# Reading a nanobody interface, swap by swap

A methionine, with its flexible, sulfur-bearing side chain, sits in a helix near the C-terminus of the YokE-like PH domain-containing protein from Bacilli. It marks the site considered in this ranked series of nanobody mutants. Every structure and binding verdict here is computed, not measured.

Target sequence: MDFKDLKTKIRRECNAEIYDNKLLKAIATKVKSSDIIISAFDCCDNDNNLCLVVVTKSKMIIATNQFFKSAKISMISLNNITDIKLKKGLFKQSLIVSNIRKDRVFYKISQKAQLNSLISMI

Starting nanobody: EVQLVESGGGVVQPGGSLRLSCAASGFTVSSFFMYWYRQAAGIERELIASIKVTGSTNYVDSVKGRFTISRDNSENTMYLQMNSLRAEDTGLYYCAAFGKRGGRFREYWGQGTLVTVSS

A model of the two together, with the target as the first chain:
């Protein structure tokens, strides 16, 4: 879909506003109009790269910013996610998304209501 | 066994009101992401309202301010209060639920209830 349509769909279905057009454009290539968006939020990965995470009924789609390149896209089937948890440390709060093979760690989550909605479903 | 049973549909005049119910069994309504869809003849289903596990609600613009989604945990039932009904609200209304059951994410649908808005 077009990235402006994805922005509207996230606002309508999640009550969330996403402003990073590059990351929206990347995710929009992976989202169909028939999908339902359960959660969407901005964050950073472990290397402090900007990320956009969009969760549908079937998959978690992660767009990671790259300087001088198109955004990197990772997709995880929702049923392959074994755990999602929020870890509070002394200096930072992190979201850990686990599958059988590895953990993915995210920081600086902007839309905390979207995070709470996602965690409550797991 | 999971079941969703819609009720409350019928024929109503423009400007009228209806309350739809979605009785759930086999899961707790507060533990699932729950929705109302509608389908007019010859058109794809459209999501019109949702209520998240947290209780947060969302509506499409065409129903905002007229429709209210809610749930009653003691009755294990979701509702859609529809006010100021218009002819374009005519269609088959479905409830749906999405959540984790038996270790897997699953989606369940009701059979639908017909709403007709005509003079």
């Amino acid at each position: 879909m077009d990235f402006k349509d994805l922005k509207t769909k996230i606002r309508r279905e999640c009550n969330a506003e996403i402003y990073d057009n590059k990351l929206l454009k990347a995710i929009a290539t992976k989202v169909k109009s028939s999908d339902i968006i359960i959660s969407a939020f901005d964050c950073c990965d472990n290397d402090n790269n900007l990320c956009l995470v969009v969760v549908t009924k079937s998959k978690m789609i992660i767009a990671t910013n790259q300087f001088f390149k198109s955004a990197k896209i990772s997709m995880i089937s929702l049923n392959n996610i074994t755990d999602i948890k929020l870890k509070k440390g002394l200096f930072k709060q992190s979201l850990i998304v686990s599958n059988i093979r590895k953990d993915r760690v995210f920081y600086k989550i902007s839309q905390k209501a979207q995070l709470n909605s996602l965690i409550s479903m797991i | 066994e999971v079941q969703l049973v819609e009720s409350g549909g019928g024929v109503v005049q423009p400007g009228g009101s209806l309350r739809l119910s979605c009785a759930a069994s086999g899961f707790t309504v507060s533990s699932f992401f729950m929705y109302w869809y509608r389908q007019a003849a010859g058109i794809e289903r459209e999501l019109i309202a949702s209520i998240k596990v947290t209780g947060s609600t969302n509506y499409v613009d065409s129903v905002k301010g007229r429709f209210t989604i809610s749930r009653d945990n003691s009755e294990n039932t979701m509702y859609l209060q529809m006010n100021s009904l218009r002819a374009e609200d005519t269609g088959l209304y479905y409830c749906a639920a999405f959540g984790k059951r038996g270790g897997r994410f699953r989606e369940y649908w009701g059979q639908g209830t017909l709403v007709t808005v005509s003079s």

Residues are numbered sequentially along each chain, without an antibody numbering scheme. Every swap is in the nanobody, and each mutant is compared with the current lead, initially the starting design, which cannot be placed reliably on the target.

## 1. Phe98→Met

What does Phe98→Met in CDR3 do?

The mutant is predicted to bind more weakly. A rigid ring becomes a flexible chain, but neither design has a dependable placement, so contacts cannot explain the loss.

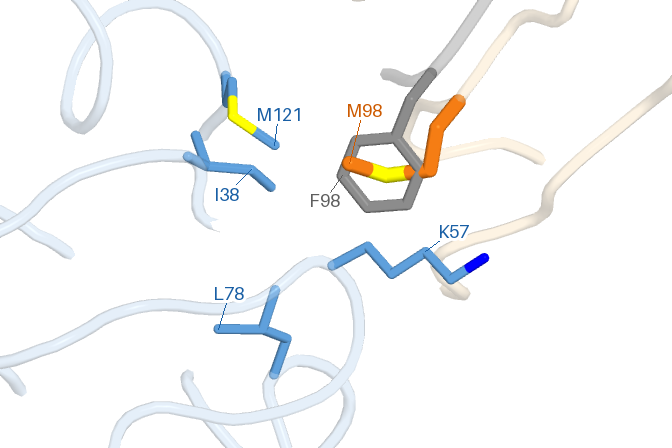
Phe98→Met, with the old side chain gray, the new one orange, and target Ile38, Lys57, Leu78 and Met121 blue. In every panel, a dashed line is a polar contact in that particular model; a bond that most other predictions lack is treated as absent in the text.

## 2. Phe33→Tyr

How does Phe33→Tyr in CDR1 fare?

Predicted binding is about the same, and Phe33 stays. The swap adds only a hydroxyl to the ring, and the nanobody's position remains uncertain.

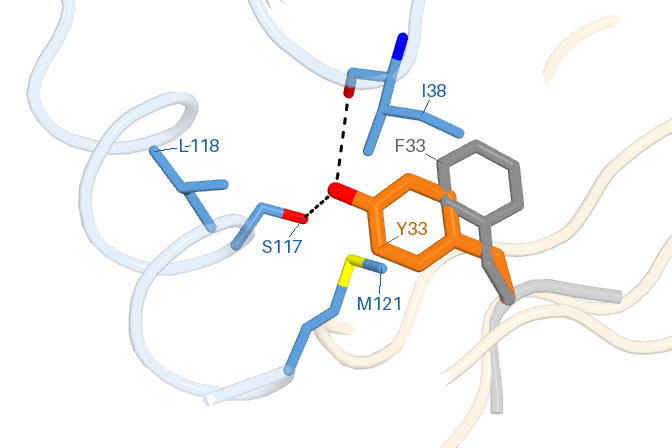
Phe33→Tyr beside target Ile38, Ser117, Leu118 and Met121.

## 3. Phe98→Val

What follows from Phe98→Val?

Weaker binding is predicted, with no trustworthy contacts to interpret. Since methionine and valine both fall short, hydrophobicity alone seems insufficient here, and the ring's size or shape may matter.

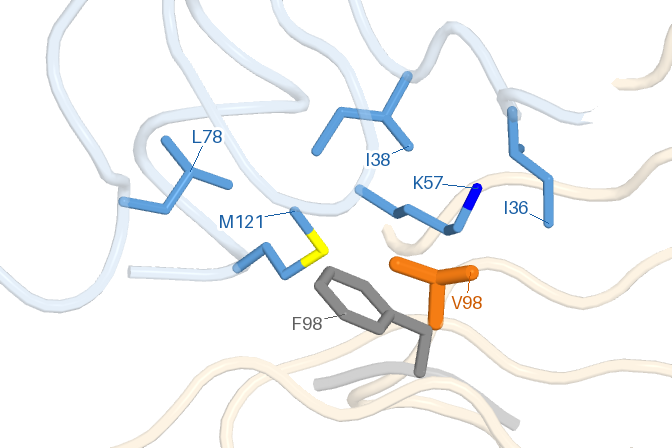
Phe98→Val with target Ile36, Ile38, Lys57, Leu78 and Met121.

## 4. Asn58→Trp

How does Asn58→Trp in CDR2 compare?

This mutant is expected to bind more weakly. A small amide gives way to a bulky indole, but both complexes are too uncertain to show why that hurts.

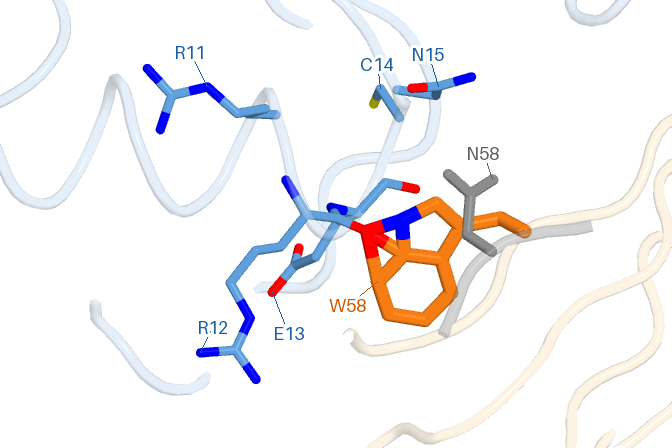
Asn58→Trp beside the target stretch from Arg11 to Asn15.

## 5. Phe105→Ser

What is the effect of Phe105→Ser in CDR3?

Predicted binding weakens, so the start remains the current lead. Losing a large nonpolar surface could be responsible, though no reliable structure confirms it.

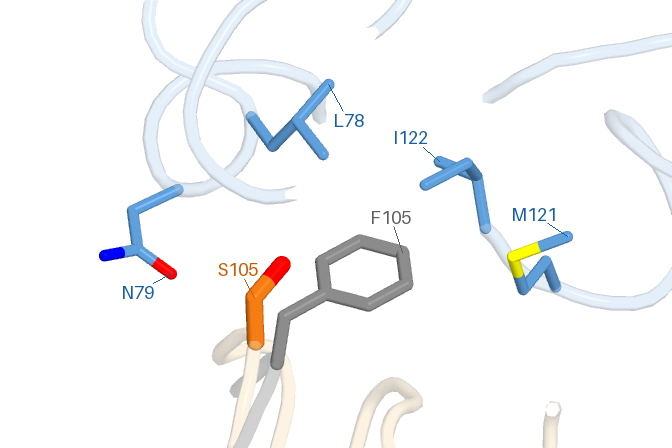
Phe105→Ser with target Leu78, Asn79, Met121 and Ile122.

## 6. Val53→Thr

What happens with Val53→Thr in CDR2?

The mutant is predicted to bind far more tightly and becomes the current lead. It now has a credible placement: binder Thr53 hydrogen-bonds to target Ser120 and the backbone of Ser117, and rests against Met121.

Threonine keeps valine's branched shape but replaces a methyl with a hydroxyl. That probably suits a helix presenting polar serines next to methionine.

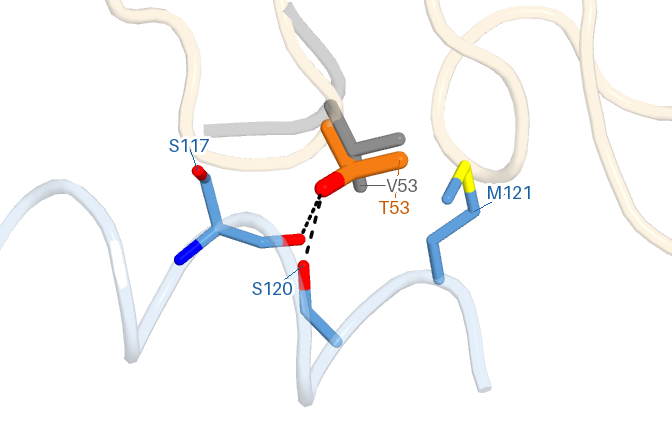
Val53→Thr beside target Ser117, Ser120 and Met121.

## 7. Gly99→Leu

With Thr53 in place, what does Gly99→Leu in CDR3 do?

It is predicted to make binding much weaker. Glycine only grazes target Met121, and with leucine the nanobody can no longer be positioned reliably. There may be no room for a side chain, or the loop may need glycine's backbone freedom.

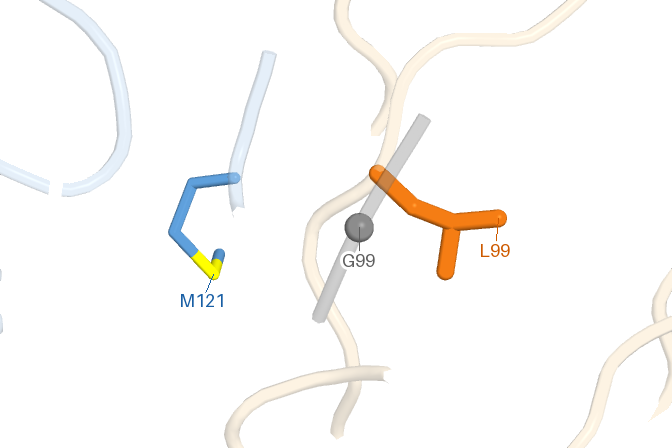
Gly99→Leu near target Met121.

## 8. Phe33→Gln

Where does Phe33→Gln rank?

This mutant is expected to bind far more weakly. Binder Phe33 lies against target Ile38, Ser117 and Met121, which glutamine hardly reaches. The ring probably fills a largely nonpolar space that an amide cannot.

Elsewhere, binder Tyr37 and Thr53 lose hydrogen bonds to target Lys57 and the Ser117 backbone, respectively. New contacts from binder Tyr35 and Asn58 apparently do not compensate.

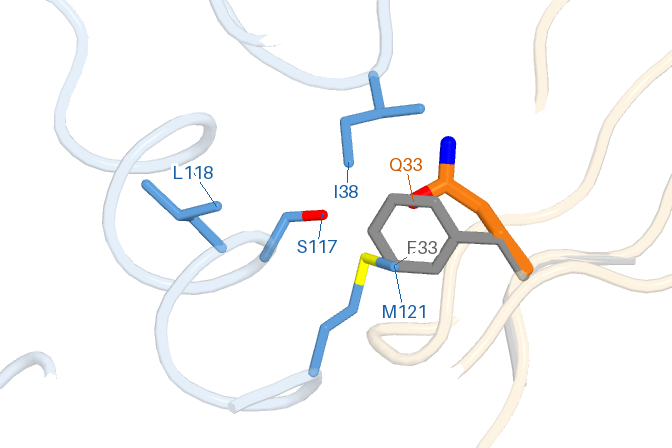
Phe33→Gln with target Ile38, Ser117, Leu118 and Met121.

## 9. Asn58→Tyr

What comes of Asn58→Tyr?

The prediction is weaker binding. Asparagine hydrogen-bonds to the backbone of target Arg12, whereas tyrosine merely brushes Arg12 and Glu13. Binder Lys52 also loses its hold on target Cys14. Together with the tryptophan mutant, this suggests that a compact polar group fits better than a large ring.

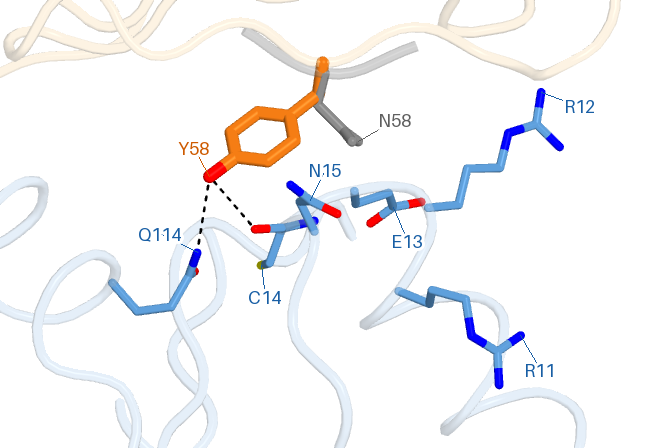
Asn58→Tyr beside target Arg11 through Asn15 and Gln114.

## 10. Ser31→Gly

How does the design respond to Ser31→Gly in CDR1?

Predicted binding is essentially unchanged, and Ser31 is kept. Either residue only skims target Met121, so the side chain probably contributes little. Binder Leu47 gains contact with target Glu13, while binder Tyr37 loses its hydrogen bond to target Lys57.

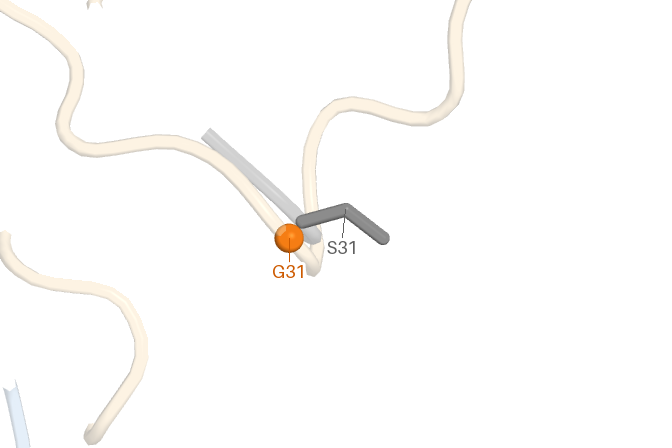
Ser31→Gly, with no target residue close enough to draw.

## 11. Ser50→Phe

What does Ser50→Phe in CDR2 bring?

The mutant is predicted to bind much more weakly. Serine makes only glancing contact with target Glu13, and phenylalanine leaves the complex without a dependable arrangement. The ring may crowd its neighbors, since light contact need not mean spare room.

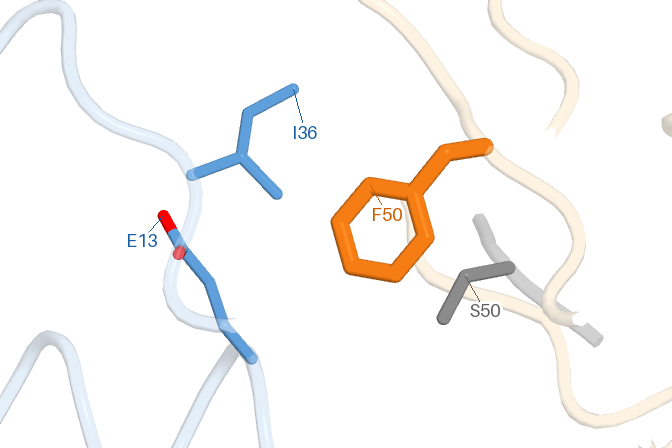
Ser50→Phe near target Glu13 and Ile36.

## 12. Phe33→Trp

How does Phe33→Trp compare with the current lead?

It is expected to bind more weakly. Tryptophan still meets target Ile38, Ser117 and Met121, and binder Asn58 gains a hydrogen bond to the target's Glu13 backbone. However, binder Lys52 loses its contacts with target Cys14 and Gln114. The larger ring may keep its own packing while displacing CDR2.

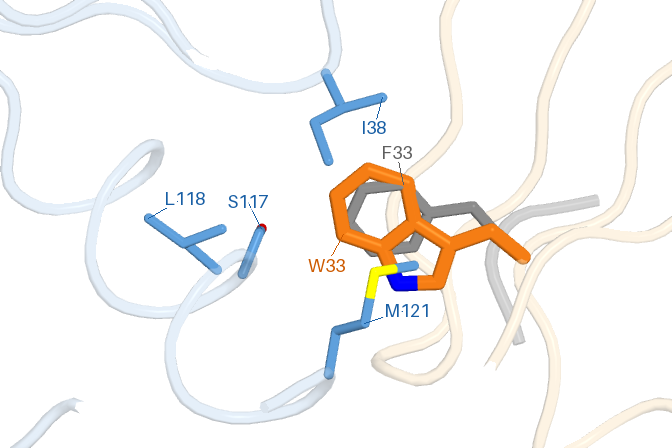
Phe33→Trp beside target Ile38, Ser117, Leu118 and Met121.

## 13. Arg106→Val

What results from Arg106→Val in CDR3?

Computed binding stays about level, so Arg106 remains. Neither side chain touches the target consistently, which probably explains why removing the charge matters little.

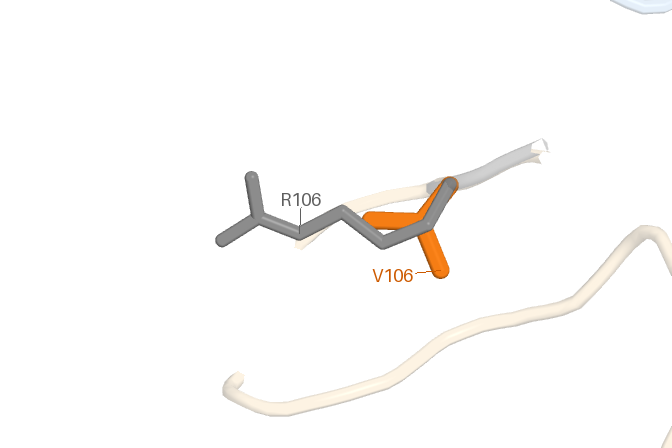
Arg106→Val, with no target residue near enough to show.

## 14. Lys52→Phe

How does Lys52→Phe in CDR2 fare?

This mutant is predicted to bind more tightly and takes over as the current lead. Lysine hydrogen-bonds to target Gln114 and the backbones of Cys14 and Ile38, and leans on Cys14 and Ser117. Phenylalanine gives up those bonds but fits against Cys14, Ile38, Gln114 and Ser117. Broader packing, without the cost of burying a charge, may outweigh the loss.

Nearby, binder Phe33 and Tyr35 gain contact with target Ile36, and Tyr35 replaces binder Tyr37 in hydrogen-bonding to target Lys57.

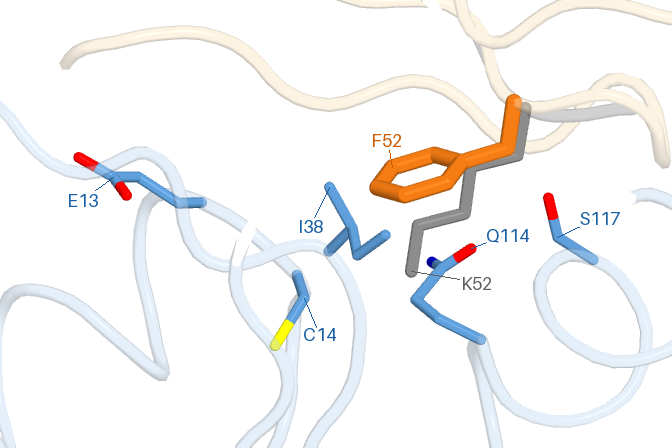
Lys52→Phe with target Glu13, Cys14, Ile38, Gln114 and Ser117.

## 15. Phe105→Gln

With Phe52 and Thr53 in place, what does Phe105→Gln do?

Far weaker binding is predicted. Both residues contact target Leu78 and Asn79 and hydrogen-bond to Asn79 through their own backbone, but only phenylalanine reaches Met121 and Ile122. Among other shifts, binder Phe52 parts from target Cys14. As serine also fares worse here, the ring's nonpolar reach probably matters.

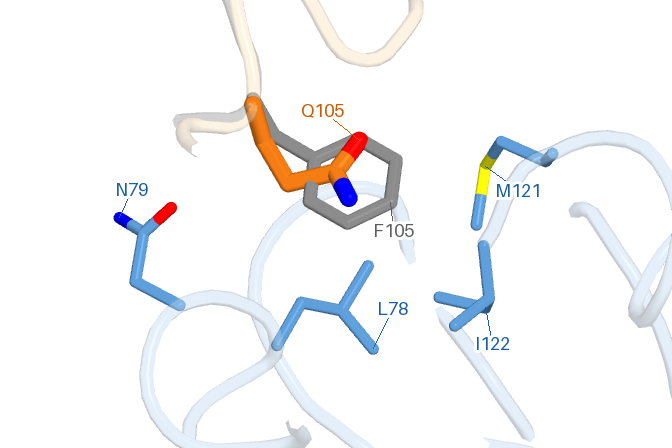
Phe105→Gln beside target Leu78, Asn79, Met121 and Ile122.

## What this target wants

The best design carries Val53→Thr and Lys52→Phe. It is predicted to bind far more tightly than the start, with moderate confidence in its modelled interface.

Final nanobody: EVQLVESGGGVVQPGGSLRLSCAASGFTVSSFFMYWYRQAAGIERELIASIFTTGSTNYVDSVKGRFTISRDNSENTMYLQMNSLRAEDTGLYYCAAFGKRGGRFREYWGQGTLVTVSS

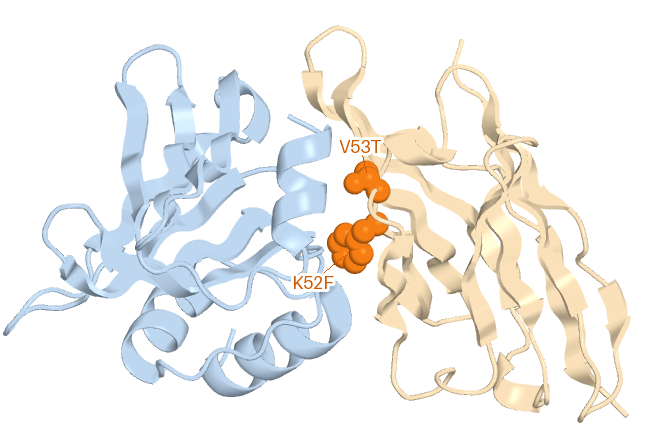
The whole final complex, with the target pale blue, the binder pale orange, and the swapped side chains Phe52 and Thr53 as orange spheres.

The predictions favor nonpolar packing around target Met121 and Ile38, supplied by phenylalanines at binder positions 33, 52 and 105. They also favor binder Phe98, which lies against target Lys57 and Leu78 in the final model.

Compact polar side chains are preferred alongside: binder Thr53 for target Ser117 and Ser120, and binder Asn58 for the target's Arg12 backbone. Modelled salt bridges join binder Asp61 to target Arg12 and binder Glu107 to target Lys57, though no swap tests them.

In the binder, the predictions argue against bulk at positions 50 and 99, large rings at 58, glutamine or tryptophan at 33, and removing the ring at 98 or 105.